The target was a MIP18 family-like domain-containing protein from Pseudomonadota, possibly one domain of a longer chain. The site was a patch of helices and neighboring loops, with exposed aromatic and aliphatic side chains beside a few polar ones. The binder was an antibody Fv, numbered here sequentially along each chain.

The target sequence: MIRAEAMSEPENATVCDSIRDALRMIIDPELGRNIVDLGLIYDVSVEDGGIAHVTMTTTTKGCPASEYLKEAVRNCVWYVPGVEYAEVRLTYEPAWTPDMMAG

The starting heavy and light chains: VH: DVQLVESGGGLVQPGGSRKLSCAASGFPFIYFDMHWVRQAPEKGLEWVAYIMFSGNKKYYADTVKGRFTISRDNPKNTLFLQMTSLRSEDTAMYYCARFHYPYSTNEGDGSVWGAGTTVTVSS VL: DIQLTQSPASLAVSLGQRVTISCRASESVRAKRRIFMQWYQQKPGQPPKLLIYAASNLASGVPARFSGSGSGTDFSLNIHPVEEDDIAMYFCQQTVKGPYTFGGGTKLEIK

Predicted complex (target, then binder):
Amino acid sequence: MIRAEAMSEPENATVCDSIRDALRMIIDPELGRNIVDLGLIYDVSVEDGGIAHVTMTTTTKGCPASEYLKEAVRNCVWYVPGVEYAEVRLTYEPAWTPDMMAG
Amino acid sequence: DVQLVESGGGLVQPGGSRKLSCAASGFPFIYFDMHWVRQAPEKGLEWVAYIMFSGNKKYYADTVKGRFTISRDNPKNTLFLQMTSLRSEDTAMYYCARFHYPYSTNEGDGSVWGAGTTVTVSS
Amino acid sequence: DIQLTQSPASLAVSLGQRVTISCRASESVRAKRRIFMQWYQQKPGQPPKLLIYAASNLASGVPARFSGSGSGTDFSLNIHPVEEDDIAMYFCQQTVKGPYTFGGGTKLEIK
């Protein structure tokens, strides 16, 4: 009955691209490269309603530094247009290796 | 110890220039958006400027647009405020601040403020 | 720009009483399922200290006698019971969009 605005809610793939682009602004201070190119972002998906899910890792398993990075990712994603809620999960399965870096 | 330390204040003549610095320690500065906030003597708080963690976005209060420039040096964990065309109404304590991130419930993301540095613009 | 109007500008109360400080925003400070309203305490000669974030969440280390409420444009900071240590200025702040404005402040004194 409701004539939905037919625009673009299915453009979750475009929002995912925007999320990855935004995350490229986060630089690992030791390696000097952005966290997407380092291979630290394992997965990005967006549900209808703008619920973003990001799965990430760190180069070294560590308590305080890992939590800071996880919150930096959450903050960065929440400001992306089309994101209404961001959930970020930290995992070490698989463990990160240098081979995961972009050429 | 999470800490912000401002420096560079002092007495300056109207029309003059001054660059404030803020040294951050005890947290990964490169992950955090940063702000300058000022407080004139016996007055309230006035937000002055914002810079995104990456440095890619900057916003200014209307009262300082065109005269003040916020910047950051992430490798050196330092925030700056370049002030030009200073006026008597710019006289204030200037605070460097990291605001609480409203989406976070993590206590480690709390608000951090420096003790401030005073700029006095006097003819 | 979002203007924040705090009231009262000052008040004096007896120890143990209840204080309510109001902050009204000229437009909504809610976005993306969150409220971008904070409360700060500032004692003489000190920088501001965060008390409440996201309208109603108590910051770490802040006593439970502080509480915050509100939604949309109308917000309150509540202190009960008031103690000697609460003599300070109190400010609300919105961070929903720049400029990230503060309220004009409320001075709390003990009679």

At the start, heavy CDR-H1 gathered around target Y68, and CDR-H2 lay against target M25 and I26. CDR-H3 reached target E71, N75 and W78, while light CDR-L1 also met W78 and the loop after it. Every structure and outcome here came from computation, and no affinity was measured.

## Heavy N56Q

We began in CDR-H2 with heavy N56Q, at an asparagine that only grazed target M25. By the model, the variant was about as likely to bind as the start. The longer glutamine rested against M25, but that extra contact apparently mattered little, and the starting design stayed.

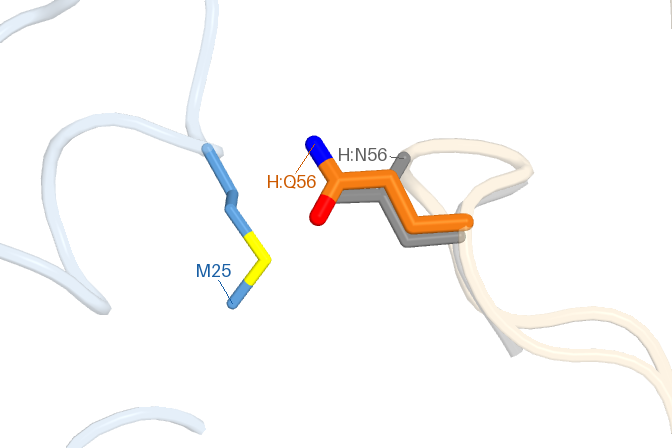
Heavy N56Q beside target M25, with the old side chain in gray, the new one in orange and target residues in blue. The close-ups each come from a single predicted structure, whose polar contacts are dashed; the text counts only contacts that most of the models share.

## Heavy F53W/Y101I

In heavy F53W/Y101I, the phenylalanine of CDR-H2 had lain against target M25 and I26, and the tyrosine of CDR-H3 against target N75. The model judged this variant far less likely to bind and could not place it reliably. Tryptophan may have been too bulky, or isoleucine a poor substitute for a flat ring. Neither was kept.

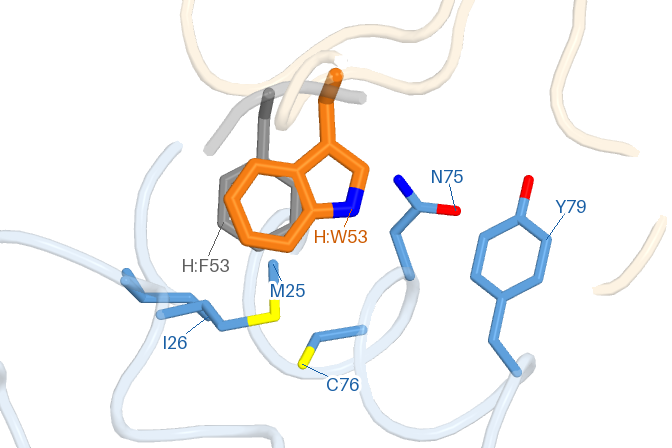
Heavy F53W, with target M25, I26, N75, C76 and Y79.

## Heavy H100R

Heavy H100R replaced a CDR-H3 histidine that had no consistent contact with the target. Binding became more likely, by the model, and this became the best design so far.

The arginine made no consistent contact either, but its neighbors changed. Heavy T105 gained a hydrogen bond to target E71, and heavy N106 reached target E67. Light F36 met target W78 as heavy Y103 left it. The benefit was probably indirect, through the arrangement of the loop.

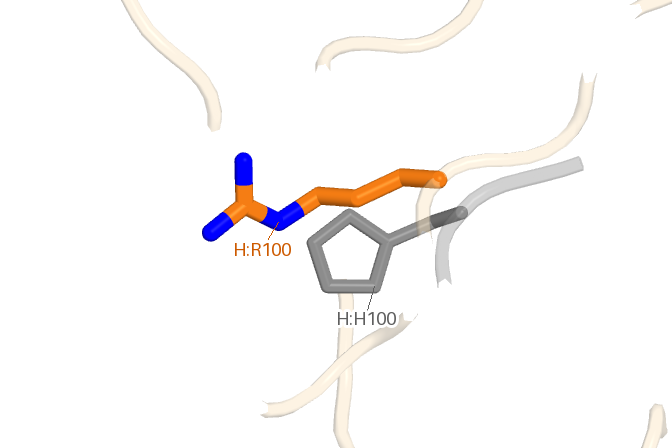
Heavy H100R, with no target residue close enough to be drawn.

## Heavy S104D

With the arginine carried forward, heavy S104D changed a CDR-H3 serine that hydrogen-bonded to target E71. This variant was predicted to be less likely to bind and was set aside. The aspartate bonded to target N75 instead, and heavy D109 gained a bond to target Y68. Losing the serine's bond and putting a negative charge beside E71 plausibly outweighed those gains.

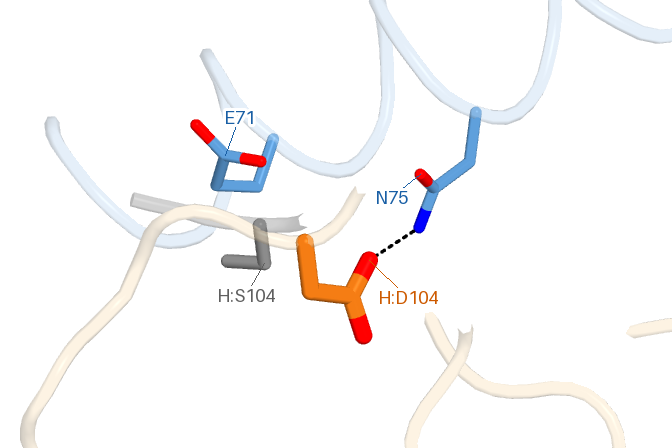
Heavy S104D, with target E71 and N75.

## Heavy I30D/S54G

Next came heavy I30D/S54G. The isoleucine, in CDR-H1, touched target I27 and P29, while the serine, in CDR-H2, just brushed target M25. The modelled chance of binding fell sharply, no dependable complex emerged, and the pair was dropped. A charge against that nonpolar patch was a plausible cause, though glycine could also have loosened CDR-H2.

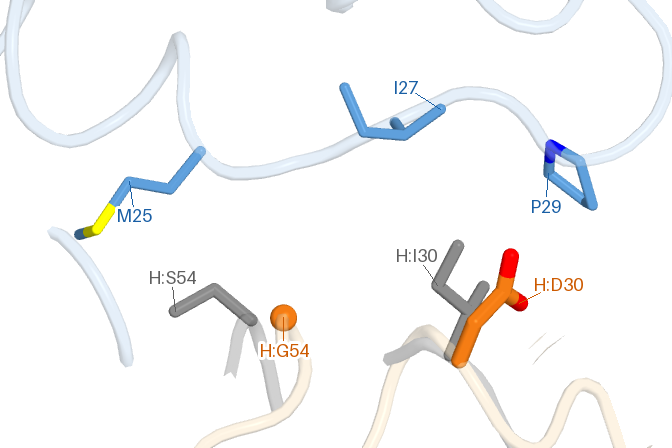
Heavy I30D/S54G laid onto the earlier design's pose, with target M25, I27 and P29.

## Heavy D109N

Heavy D109N neutralized a CDR-H3 aspartate that sat near another negative charge, target E71. The model rated the variant much less likely to bind, so the aspartate stayed. Asparagine only skimmed target Y68 and E71, and heavy N56 settled against target M25. These contacts did not explain the loss. Perhaps the aspartate helped organize its own loop, for instance with heavy R100.

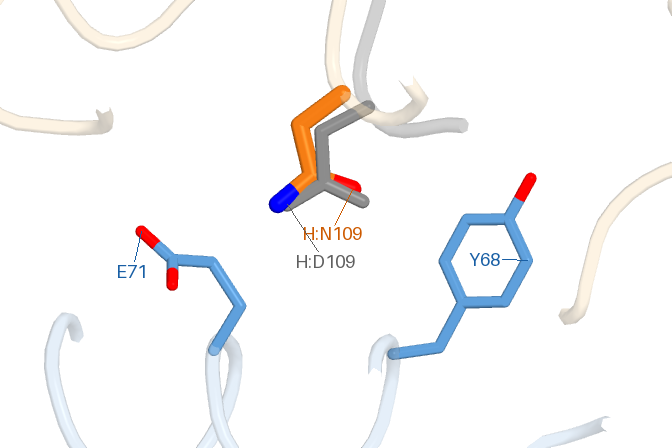
Heavy D109N, with target Y68 and E71.

## Heavy I30M

Heavy I30M returned to the isoleucine lying against target I27 and P29. Compared with the best design so far, it was less likely to bind, by the model, and was not retained. Methionine kept those contacts, but neighboring heavy Y31 lost target P29. A longer, unbranched side chain may have fitted this patch less neatly.

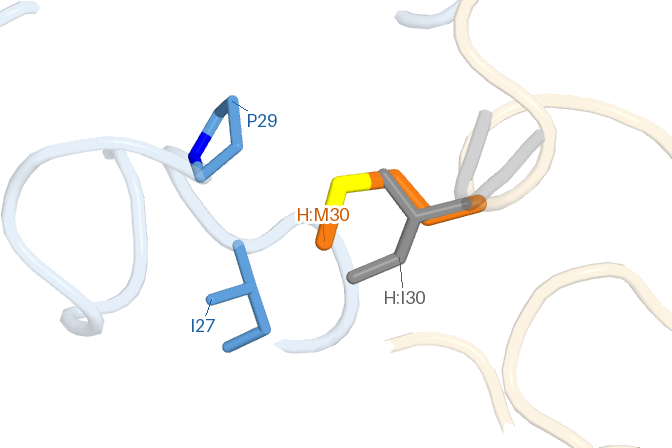
Heavy I30M, with target I27 and P29.

## Heavy Y31Q

Heavy Y31Q replaced the CDR-H1 tyrosine that nestled among target I26, P29, Y68, L69 and A72. Predicted binding became far less likely, and the model found no trustworthy arrangement of the complex. The ring had bridged a target loop and a helix, and a slimmer, polar glutamine probably could not fill that nonpolar space. Tyrosine stayed.

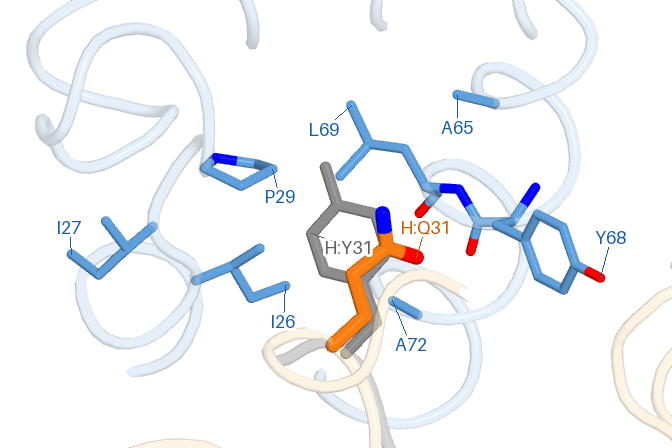
Heavy Y31Q laid onto the earlier design's pose, with target I26, I27, P29, A65, Y68, L69 and A72.

## Heavy P28N/Y101W

Heavy P28N/Y101W changed the CDR-H1 proline resting on target Y68 and the CDR-H3 tyrosine beside target N75. By the model, this pair was much less likely to bind, and it was discarded. Its placement was too uncertain to read contacts from, and either the lost proline or the larger ring could have been responsible.

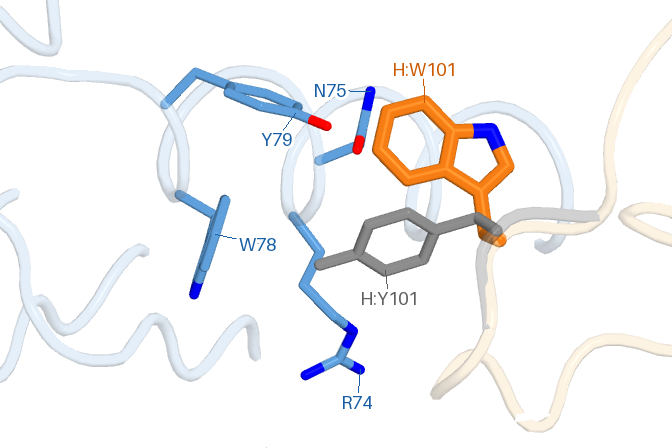
Heavy Y101W laid onto the earlier design's pose, with target R74, N75, W78 and Y79.

## Heavy P28G

Heavy P28G changed only the proline against target Y68. The computed likelihood of binding dropped steeply, with no reliable docking, and glycine was not kept. Proline both restrains a backbone and offers a compact surface to an aromatic ring. Glycine does neither, so either loss might have mattered.

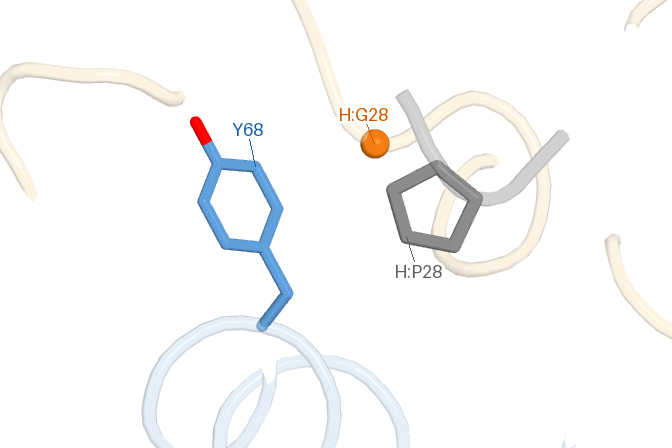
Heavy P28G, with target Y68.

## Heavy P28L

Heavy P28L put a larger nonpolar side chain at that same contact with target Y68. The model found this variant far less likely to bind, and proline remained.

Leucine touched Y68 and reached target A65, and heavy Y31 gained a hydrogen bond to the backbone of target I27. However, heavy I30 lost I27, heavy Y31 lost target P29, and heavy N106 lost target E67. Together with the glycine result, this suggested that proline's shape and restraint mattered more than nonpolar contact alone.

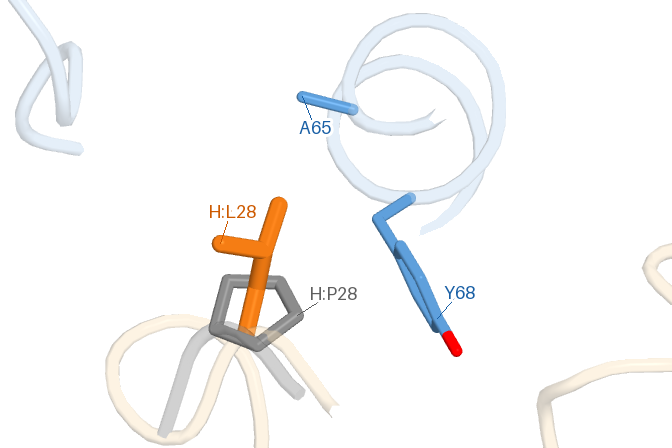
Heavy P28L, with target A65 and Y68.

## Light K32E

In CDR-L1, light K32E reversed the charge of a lysine that hydrogen-bonded to the backbone of target W78 and V83, lying against those residues and target E84. The variant was much less likely to bind, by the model, and lacked a credible bound position. Glutamate cannot donate hydrogen bonds to backbone carbonyls, and E84 may have repelled it. Lysine was retained.

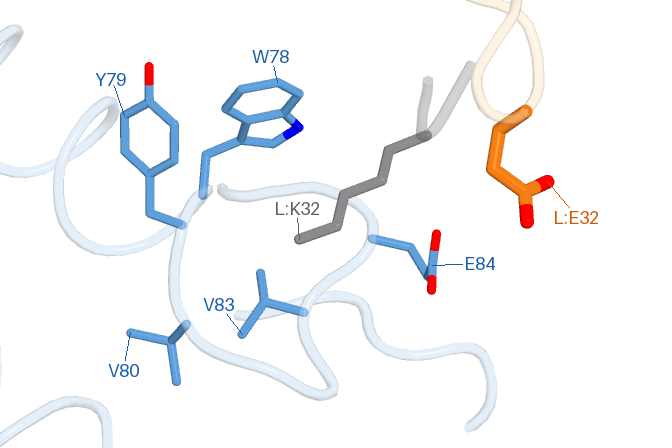
Light K32E, with target W78, Y79, V80, V83 and E84.

## Light K32F

Light K32F put an aromatic ring in place of the same lysine, beside target W78, V83 and E84. Here too the model made binding far less likely and could not settle the complex, so the replacement was dropped. Since a neutral ring also fared poorly, the shared cause was probably loss of the lysine's positive, hydrogen-bonding tip.

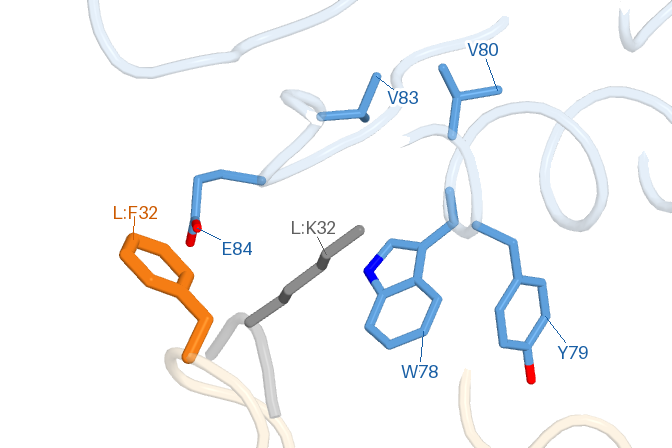
Light K32F laid onto the earlier design's pose, with target W78, Y79, V80, V83 and E84.

## Heavy I30L

Heavy I30L exchanged the isoleucine touching target I27 and P29 for its isomer. The predicted chance of binding was essentially unchanged, and the best design so far stood. Leucine preserved those contacts. Set beside methionine, it suggested that this position suited a compact, branched hydrocarbon, with some freedom in where it branched.

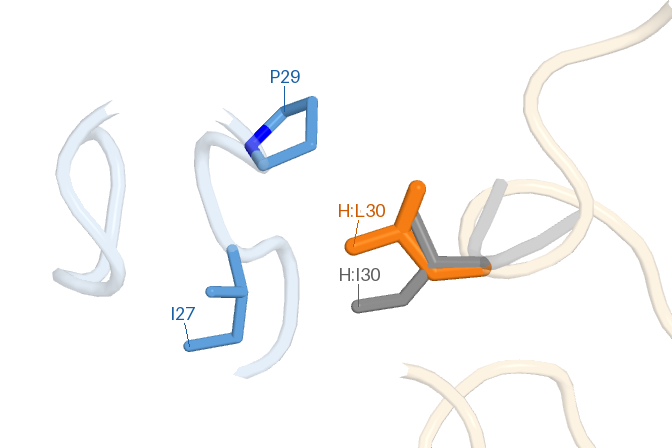
Heavy I30L, with target I27 and P29.

## Heavy P28T/F53L

Heavy P28T/F53L altered the proline on target Y68 and the phenylalanine on target M25 and I26. The pair came out far less likely to bind, by the model, with no convincing placement, and was set aside. The earlier proline replacements made threonine a suspect, but leucine's share could not be separated.

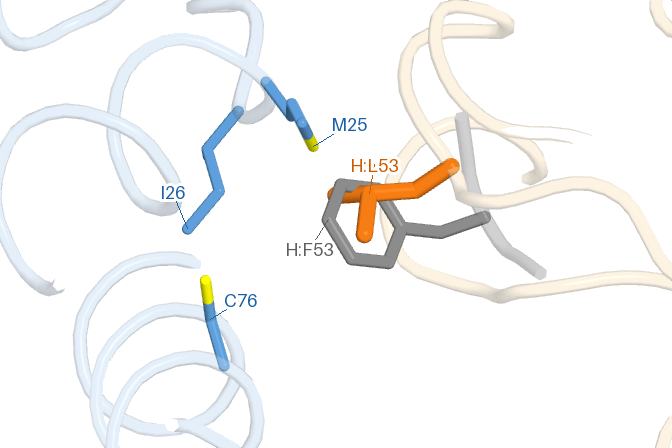
Heavy F53L, with target M25, I26 and C76.

## Heavy Y101F/S104L

Heavy Y101F/S104L removed hydroxyls from the tyrosine beside target N75 and the serine bonded to target E71. The model considered the variant less likely to bind, and neither replacement was kept. Phenylalanine still touched N75, and heavy Y103 gained a hydrogen bond there. Leucine lay against E71 but could not bond to it, a plausible cost, although the replacements were not tested separately.

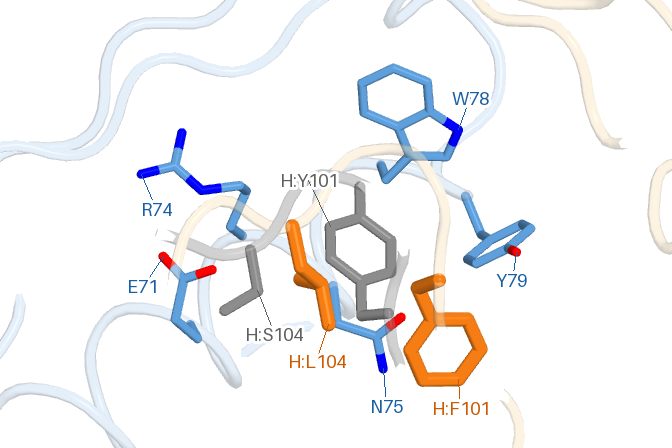
Heavy Y101F/S104L, with target E71, R74, N75, W78 and Y79.

## Heavy S104H/D109N

Heavy S104H/D109N changed the serine bonded to target E71 and the aspartate near it. Binding was predicted to be less likely than for the best design so far, which stayed, though the drop was smaller than with heavy D109N alone.

The antibody moved on the target, with histidine bonding to target N75 and asparagine resting against E71. Heavy I30, Y31 and Y101 lost target I27, P29 and N75, respectively. The new local contacts apparently did not make up for those given up.

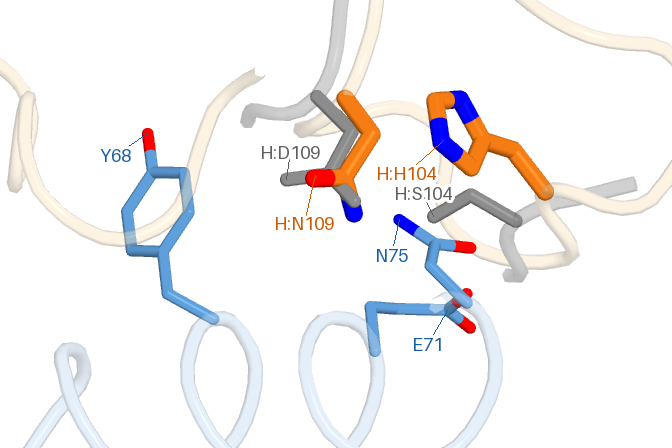
Heavy S104H/D109N, with target Y68, E71 and N75.

## Heavy Y103F/G108L

Heavy Y103F/G108L changed two CDR-H3 residues. The tyrosine had no lasting target contact, and the glycine hydrogen-bonded through its backbone to target Y68. By the model, this variant was more likely to bind, and both replacements were carried forward.

Phenylalanine met target W78, and leucine lay against target E67 and Y68. The antibody repositioned, bringing heavy Y50 and Y59 onto target I2. Heavy N106 took over from heavy T105 in bonding to target E71, while heavy I30 and Y31 left target P29. Added nonpolar contact probably helped, but neither replacement could be credited alone.

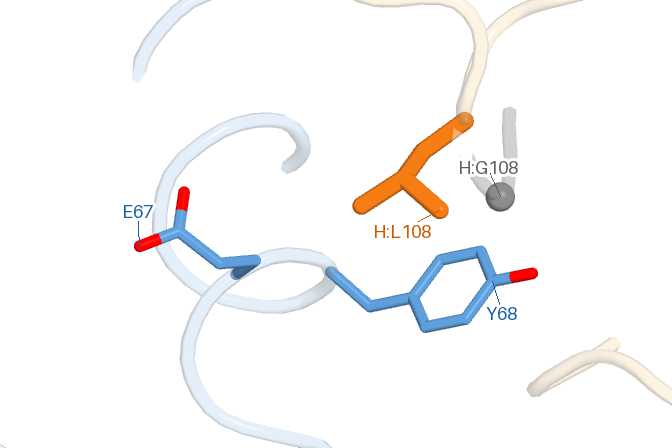
Heavy G108L, with target E67 and Y68.

## The resulting design

The best design overall carried heavy H100R/Y103F/G108L. It had a confidently predicted interface and was more likely to bind than the start, by the model.

Its sequences: VH: DVQLVESGGGLVQPGGSRKLSCAASGFPFIYFDMHWVRQAPEKGLEWVAYIMFSGNKKYYADTVKGRFTISRDNPKNTLFLQMTSLRSEDTAMYYCARFRYPFSTNELDGSVWGAGTTVTVSS VL: DIQLTQSPASLAVSLGQRVTISCRASESVRAKRRIFMQWYQQKPGQPPKLLIYAASNLASGVPARFSGSGSGTDFSLNIHPVEEDDIAMYFCQQTVKGPYTFGGGTKLEIK

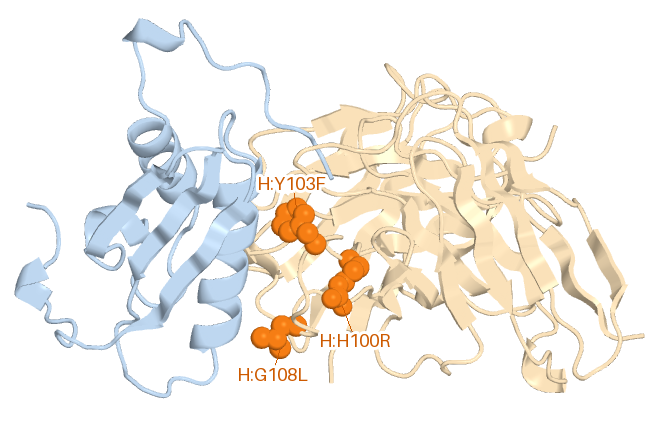
The whole final complex, with the target in pale blue, the binder in pale orange and side chains that differ from the start as orange spheres.

## What this target wants

The predictions favored a shaped nonpolar surface around target Y68 and the nearby loop. That meant proline at heavy 28, isoleucine or leucine at heavy 30, and tyrosine at heavy 31, flanked by heavy F27 and F32. Heavy M52 and F53 covered target M25, and heavy Y101 met target N75 and Y79, though none was tested alone. On the light chain, the model favored lysine at 32, donating hydrogen bonds to the backbone of target W78, V80 and V83.

In CDR-H3, the predictions favored arginine at heavy 100, probably for loop support, and phenylalanine at 103 together with leucine at 108, against target W78, E67 and Y68. Target E71 kept a hydrogen-bonding partner, finally heavy N106. Target I2 and a salt bridge from heavy K57 to target E5 extended the final interface, but their value went untested.

The predictions argued against replacing heavy P28, heavy Y31 or light K32, and against methionine at heavy 30. Every variant that changed heavy S104 also lost ground. So did both that neutralized heavy D109, despite its apparent clash of charge with target E71: in this model, an awkward-looking contact was not reason enough to remove a residue.